Mutations in an antibody Fv against a putative Se/S carrier protein-like domain

The target was the putative Se/S carrier protein-like domain-containing protein from Eubacteriales.

Target sequence: MDCLAVYDSGNYTIKMCRHFEKKGYAFEVISLPCKIAHTGCSYCLKFPEEYKDMVVAESKAMNYPVRYLYRVVKGHLKNTYEKIPL

Starting Fv, with VH and VL each numbered sequentially: VH: QVQLVQSGAEVKKPGASVKVSCKASGYTFTNFDIHWVRQAPGQGLEWMGRIKPKDGDTKYAPRLQDRVTMTRDTSTSTVYMELSSLRSEDTAVYYCARAGILSRQFGILSFYWGQGTTVTVSS VL: DVVMTQSPLSLPVTLGQPASISCKSSQSLLNSNGNFYLNWFQQRPGQSPRRLIYKNFLDDSGVPDRFSGSGSGTDFTLKISRVEAEDVGVYYCMQYLDDPFTFGQGTRLEIK

All structures and outcomes below were predicted by computer, and none was tested at the bench.

The first mutant, VH L102R, was by the model's reckoning a much weaker binder than the parent, the starting Fv. L102, in CDR-H3, had rested against target C17 and E21 while its backbone hydrogen-bonded to that of target V29. With arginine there, the complex could not be placed reliably. A long, charged side chain probably fitted poorly where leucine lay against the target's helix.

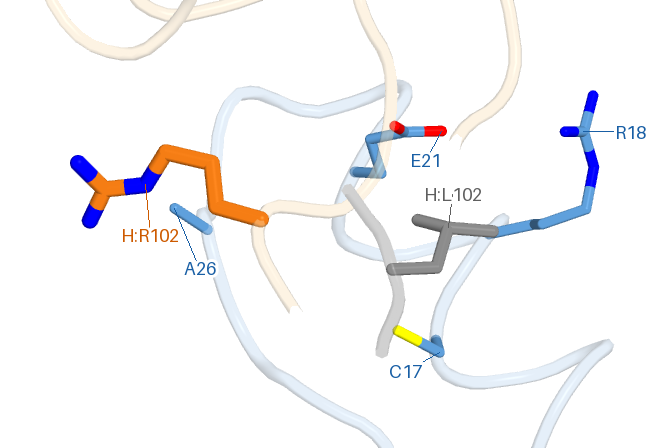
VH L102R laid onto the parent's pose near target C17, R18, E21 and A26, with the old side chain gray, the new one orange and target residues blue. Throughout, dashed lines are the polar contacts of just the one model drawn; the discussion ignores those that don't recur across predictions.

As far as predicted binding went, VH L102W + VH F106Y + VL D60E was highly detrimental. In the parent, VH L102 lay against target C17 and E21, VH F106 in CDR-H3 covered target I30, S31 and Y43, and VL D60 in CDR-L2 formed a salt bridge with target R18. The mutant gave no trustworthy structure. Crowding by the larger rings was plausible, but no single mutation could be blamed.

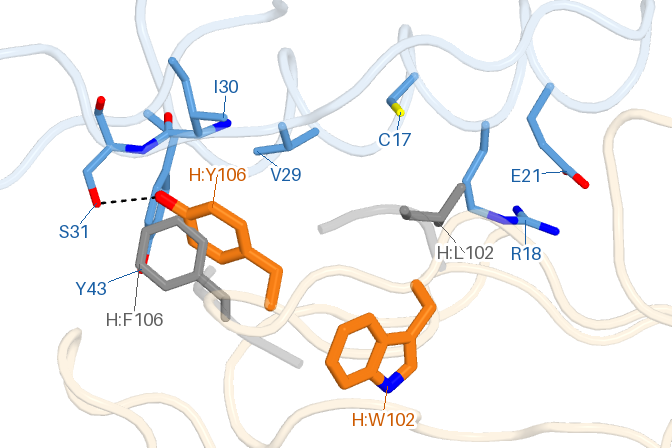
VH F106Y and L102W with target C17, R18, E21, V29, I30, S31 and Y43.

Modelled binding with VH F106K worsened. The lysine still reached target Y43 but gave up the phenylalanine's contacts with target I30 and S31. Lysine has a greasy stem, but its charged tip is costly to remove from water, which suggested that this position preferred a wholly nonpolar side chain.

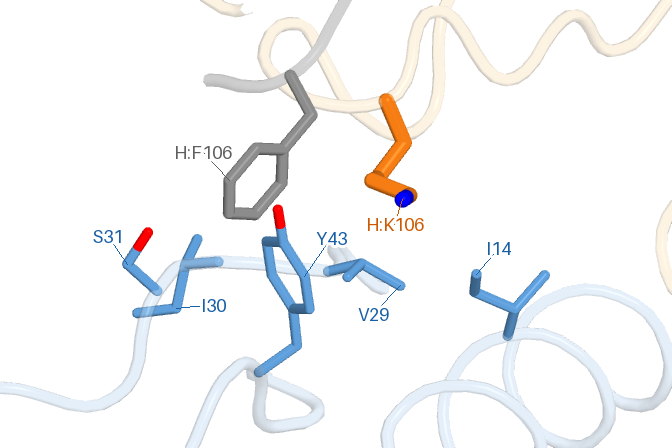
VH F106K with target I14, V29, I30, S31 and Y43.

Once VH Y112A was made, the Fv was expected to bind far worse. This tyrosine at the end of CDR-H3 had hydrogen-bonded to target R18 and E21 and leaned on target R18 and K22. Alanine has neither the ring nor the hydroxyl, and the model found no convincing way to dock the mutant. In this parent at least, the tyrosine appeared to steady the Fv against the helix.

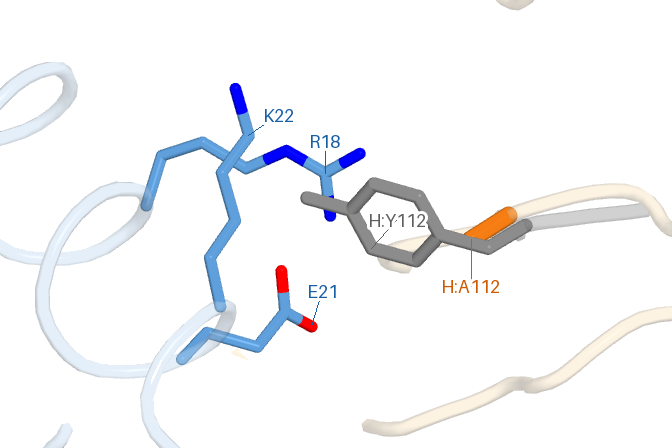
VH Y112A with target R18, E21 and K22.

VH Q105V was flagged for a large predicted gain in affinity. The glutamine, in CDR-H3, had hydrogen-bonded to the backbone and side chain of target S31. Valine settled against target Y43 instead, and VH L102 picked up a contact with target A26. Exposed hydrogen bonds often earn little because water competes for them, so a compact hydrophobic group against an aromatic ring may have been the better bargain. This mutant became the parent.

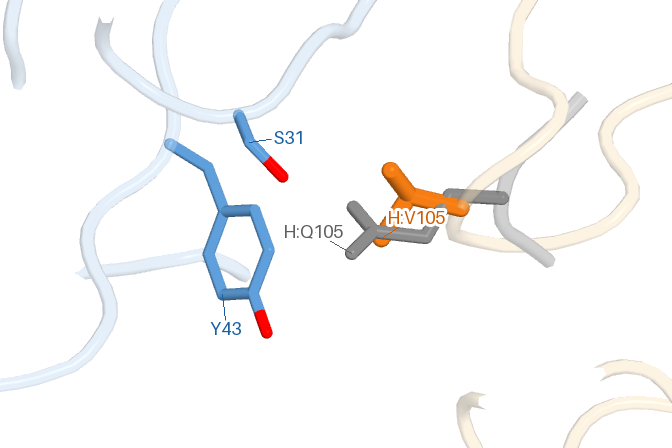
VH Q105V with target S31 and Y43, the old binder laid onto the new pose.

The model rated VH S110Y + VL F57W + VL D60V a much weaker binder than the new parent. VH S110, in CDR-H3, had hydrogen-bonded to target E21, whereas the tyrosine lay against target R18. In CDR-L2, position 57 touched target I14 with either ring, and position 60 went from grazing target K15 and K22 to no lasting contact. Elsewhere, the backbone hydrogen bond from VH L109 to target R18 and the salt bridge from VL R51 to target E21 disappeared, while VH N31 and F32 gained contacts with target G24. Disruption around target E21 was a likely cause, though the mutations were not separated.

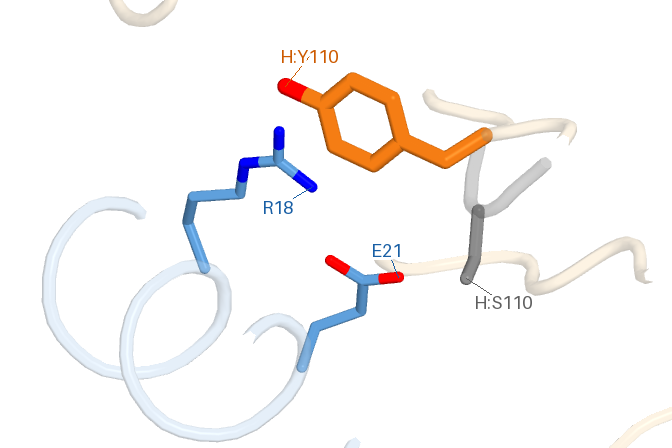
VH S110Y with target R18 and E21.

For binding the target, VH S103Y was computed to be severely detrimental. The CDR-H3 serine had sat against target V29 and hydrogen-bonded to its backbone. No dependable complex emerged with tyrosine. Both residues carry a hydroxyl, but tyrosine holds it at the far end of a ring, probably too bulky for so close an approach to the strand.

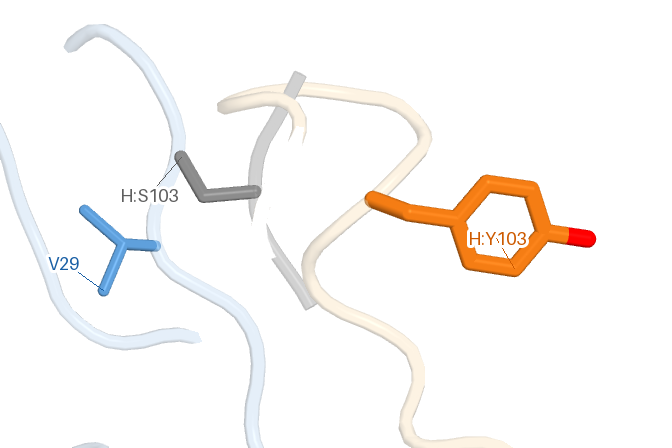
VH S103Y laid onto the parent's pose, with target V29.

Predicted binding with VH F106L improved. In this parent the phenylalanine contacted target I14, V29 and Y43, a somewhat different patch from the one it had covered at the start. Leucine touched the same residues, so the contacts alone did not explain the gain. Its smaller, branched shape may have fitted the hydrophobic patch more comfortably. F106L was carried forward alongside Q105V.

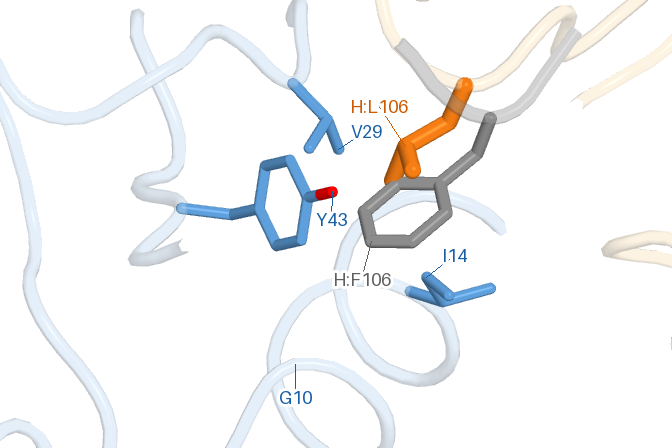
VH F106L with target G10, I14, V29 and Y43.

With VH T30P + VH L106F + VL L30V in place, the Fv was predicted to bind worse. Neither position 30, in CDR-H1 or CDR-L1, engaged the target before or after. The restored phenylalanine kept target I14, V29 and Y43 as neighbours, while VH V105 lost touch with target I30 and VL Y54 met target R18. The decline agreed with the preference for leucine just seen, although indirect effects of the other two mutations could not be excluded.

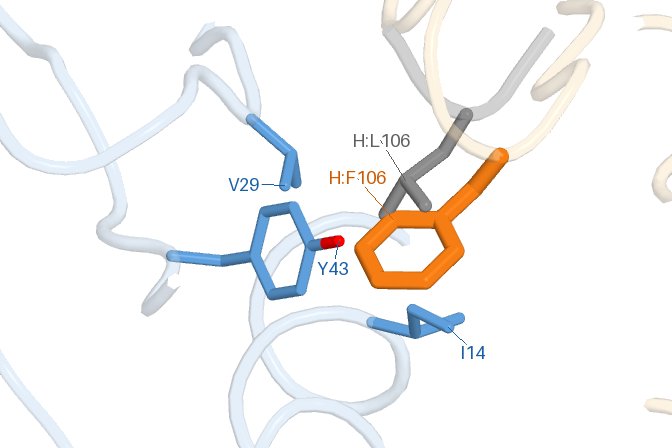
VH L106F with target I14, V29 and Y43.

VH L106G drew a flag for a large loss of computed affinity. Glycine removed the side chain that had nestled among target I14, V29 and Y43, and the binding mode became uncertain. Smaller was evidently not enough: the patch seemed to need filling, and glycine may also have loosened the loop.

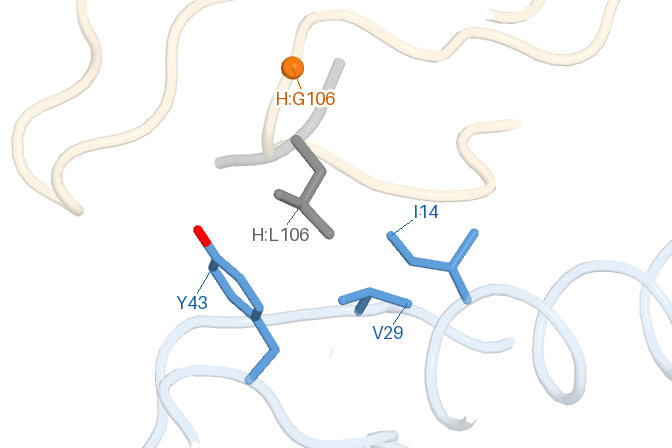
VH L106G with target I14, V29 and Y43.

VH S110K + VH Y112N + VL D60Q was, in the model's estimate, a far weaker binder than the parent. VH S110 had hydrogen-bonded to target E21, VH Y112 now only rested on that glutamate, and VL D60 merely brushed target R18 and K22. The mutant's placement was too uncertain to read contacts from. Lysine could in principle pair with a glutamate but may have been too long for the serine's site; its share of the loss was unknown.

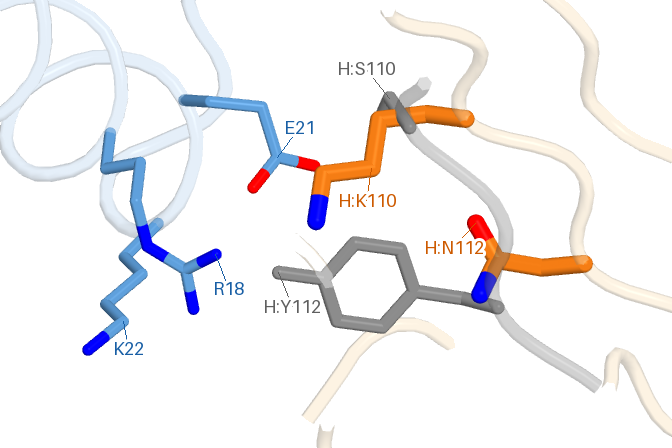
VH S110K and Y112N with target R18, E21 and K22.

In terms of modelled binding, VH L109F was strongly detrimental. The CDR-H3 leucine had hydrogen-bonded through its backbone to target R18, and the phenylalanine made no persistent contact. VH L102 also came away from target A26, as did VH L106 and I108 from target V29. Losses spread along the loop suggested that the leucine side chain helped to hold CDR-H3 in shape.

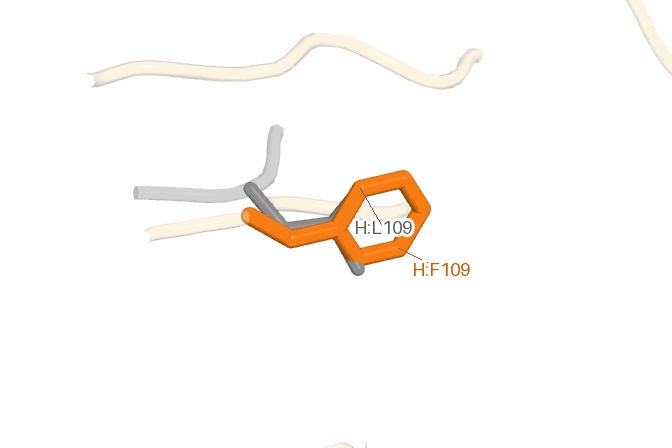
VH L109F, with no target residue near enough to be drawn.

Computed binding with VL N33Y declined. This CDR-L1 position lay at the fringe of the interface, where asparagine skimmed target Y43 and tyrosine skimmed target S31. The larger ring gained no firm packing, and such faint contacts did not account for the loss.

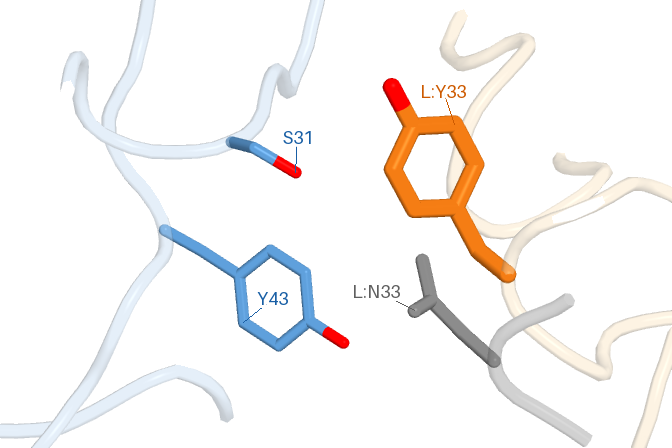
VL N33Y with target S31 and Y43.

Given VH S110G, the Fv was expected to bind much less well. Glycine lost the serine's hydrogen bond to target E21 and hardly reached that residue. VH L109 lost its backbone bond to target R18 and VH L102 its contact with target A26, and a salt bridge gained between VL D60 and target R18 did not compensate. This single mutation suggested that the serine hydroxyl helped to pin the loop to the helix, though glycine's flexibility could also have contributed.

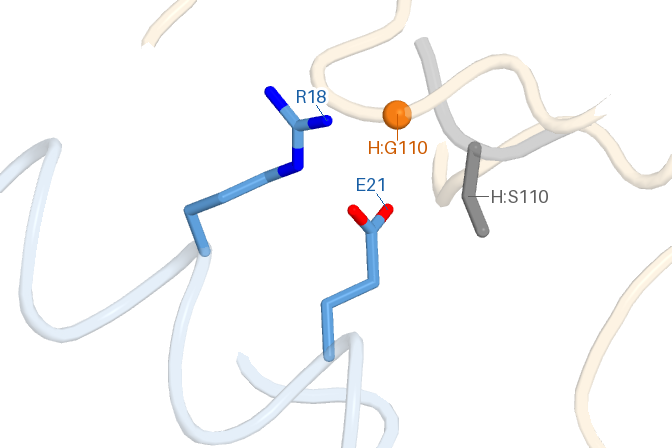
VH S110G with target R18 and E21.

The flag on VH N31E + VH L109Y + VL L58Q was a large predicted drop in affinity. In CDR-H1, VH N31 had lain against target A26, which the glutamate scarcely met. VH Y109 only grazed target R18, without the backbone hydrogen bond, and VH I108 parted from target V29. In CDR-L2, glutamine gave up the leucine's hydrophobic contact with target I14. The aromatic residue at VH 109 recalled L109F, but any of the three mutations could have played a part.

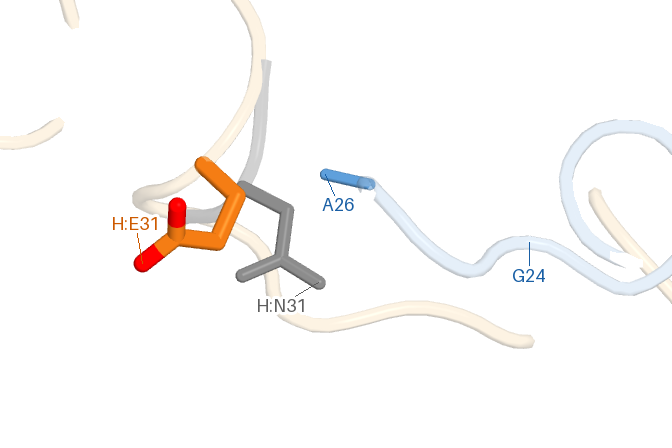
VH N31E with target G24 and A26.

By the model's reckoning, VH S103F bound far more weakly than the parent. Phenylalanine could not supply the serine's hydrogen bond to the backbone of target V29, and the complex was no longer predicted with any assurance. Two aromatic replacements had now fared alike, consistent with a tight site suited to a small polar residue.

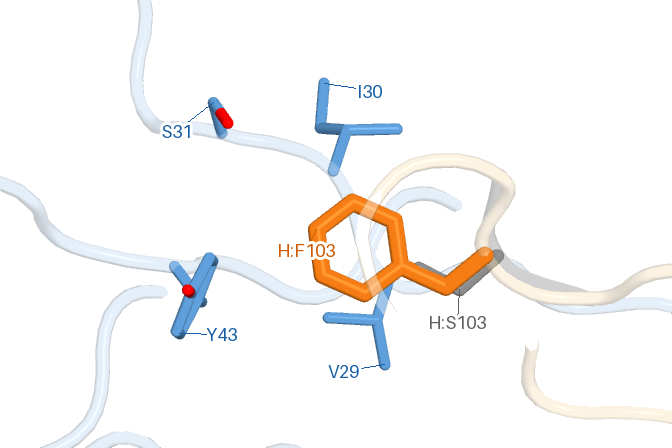
VH S103F with target V29, I30, S31 and Y43.

As far as predicted binding went, VH F32M + VH G100R + VH Y112N was beneficial. G100, in CDR-H3, had made no stable contact, whereas the arginine lay along target A26 and formed a salt bridge with target E28. The other two mutations shed contacts: F32 in CDR-H1 had rested on target Y25 and A26 while methionine only brushed A26, and N112 lost the tyrosine's packing on target E21. The salt bridge was the most plausible source of the gain, but G100R was never tested alone. Y112 had become less engaged since the starting Fv, which may explain why it could be replaced here. All three mutations were kept.

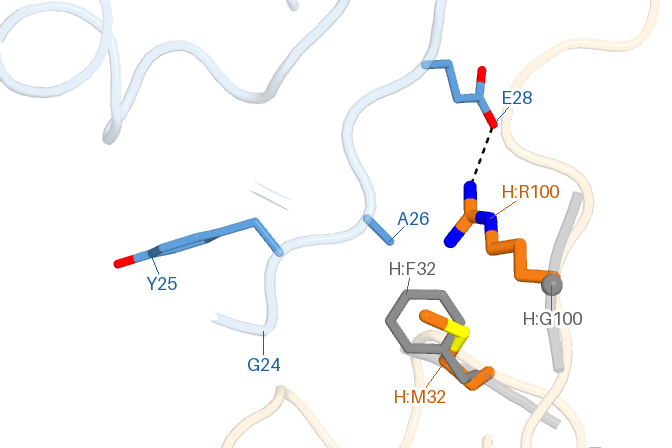
VH F32M and G100R with target G24, Y25, A26 and E28.

That mutant was the best design overall and was predicted to bind far better than the start. It carried VH F32M + G100R + Q105V + F106L + Y112N, with VL unchanged.

Final Fv: VH: QVQLVQSGAEVKKPGASVKVSCKASGYTFTNMDIHWVRQAPGQGLEWMGRIKPKDGDTKYAPRLQDRVTMTRDTSTSTVYMELSSLRSEDTAVYYCARARILSRVLGILSFNWGQGTTVTVSS VL: DVVMTQSPLSLPVTLGQPASISCKSSQSLLNSNGNFYLNWFQQRPGQSPRRLIYKNFLDDSGVPDRFSGSGSGTDFTLKISRVEAEDVGVYYCMQYLDDPFTFGQGTRLEIK

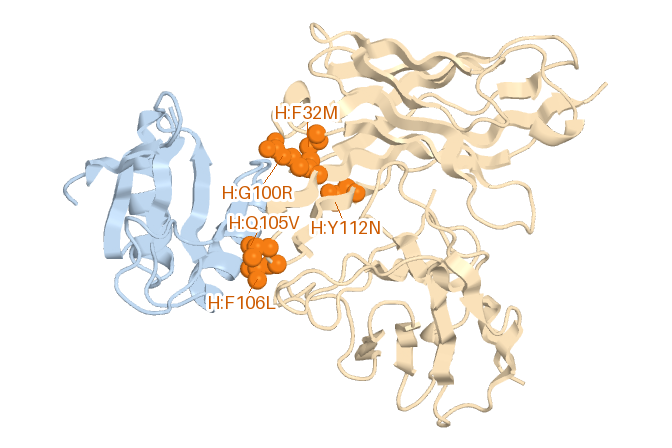
The whole final complex, with the target pale blue, the binder pale orange and the side chains that differ from the start as orange spheres.

Taken together, the predictions favored an interface carried by CDR-H3, with modest hydrophobic side chains across the target's helix and strands. These were leucine at VH 102 against target C17, E21 and A26, valine at VH 105 against target I30 and Y43, and leucine at VH 106 among target I14, V29 and Y43. VH I108 on target V29, VH Y27 on target G24 and VL L58 on target I14 added further packing.

They also favored short polar anchors: serine at VH 103 for the backbone of target V29, serine at VH 110 for target E21, and a loop shape that let the backbones of VH L102 and L109 reach target V29 and R18, respectively. Arginine at VH 100, facing target E28, was favored as part of a combination. Tyrosine at VH 112 mattered in the starting Fv but was replaceable in that same combination.

The changes to avoid, on these predictions, were a positive charge at VH 102 or 106, aromatic rings at VH 103 or 109, glycine at VH 106 or 110, and tyrosine at VL 33.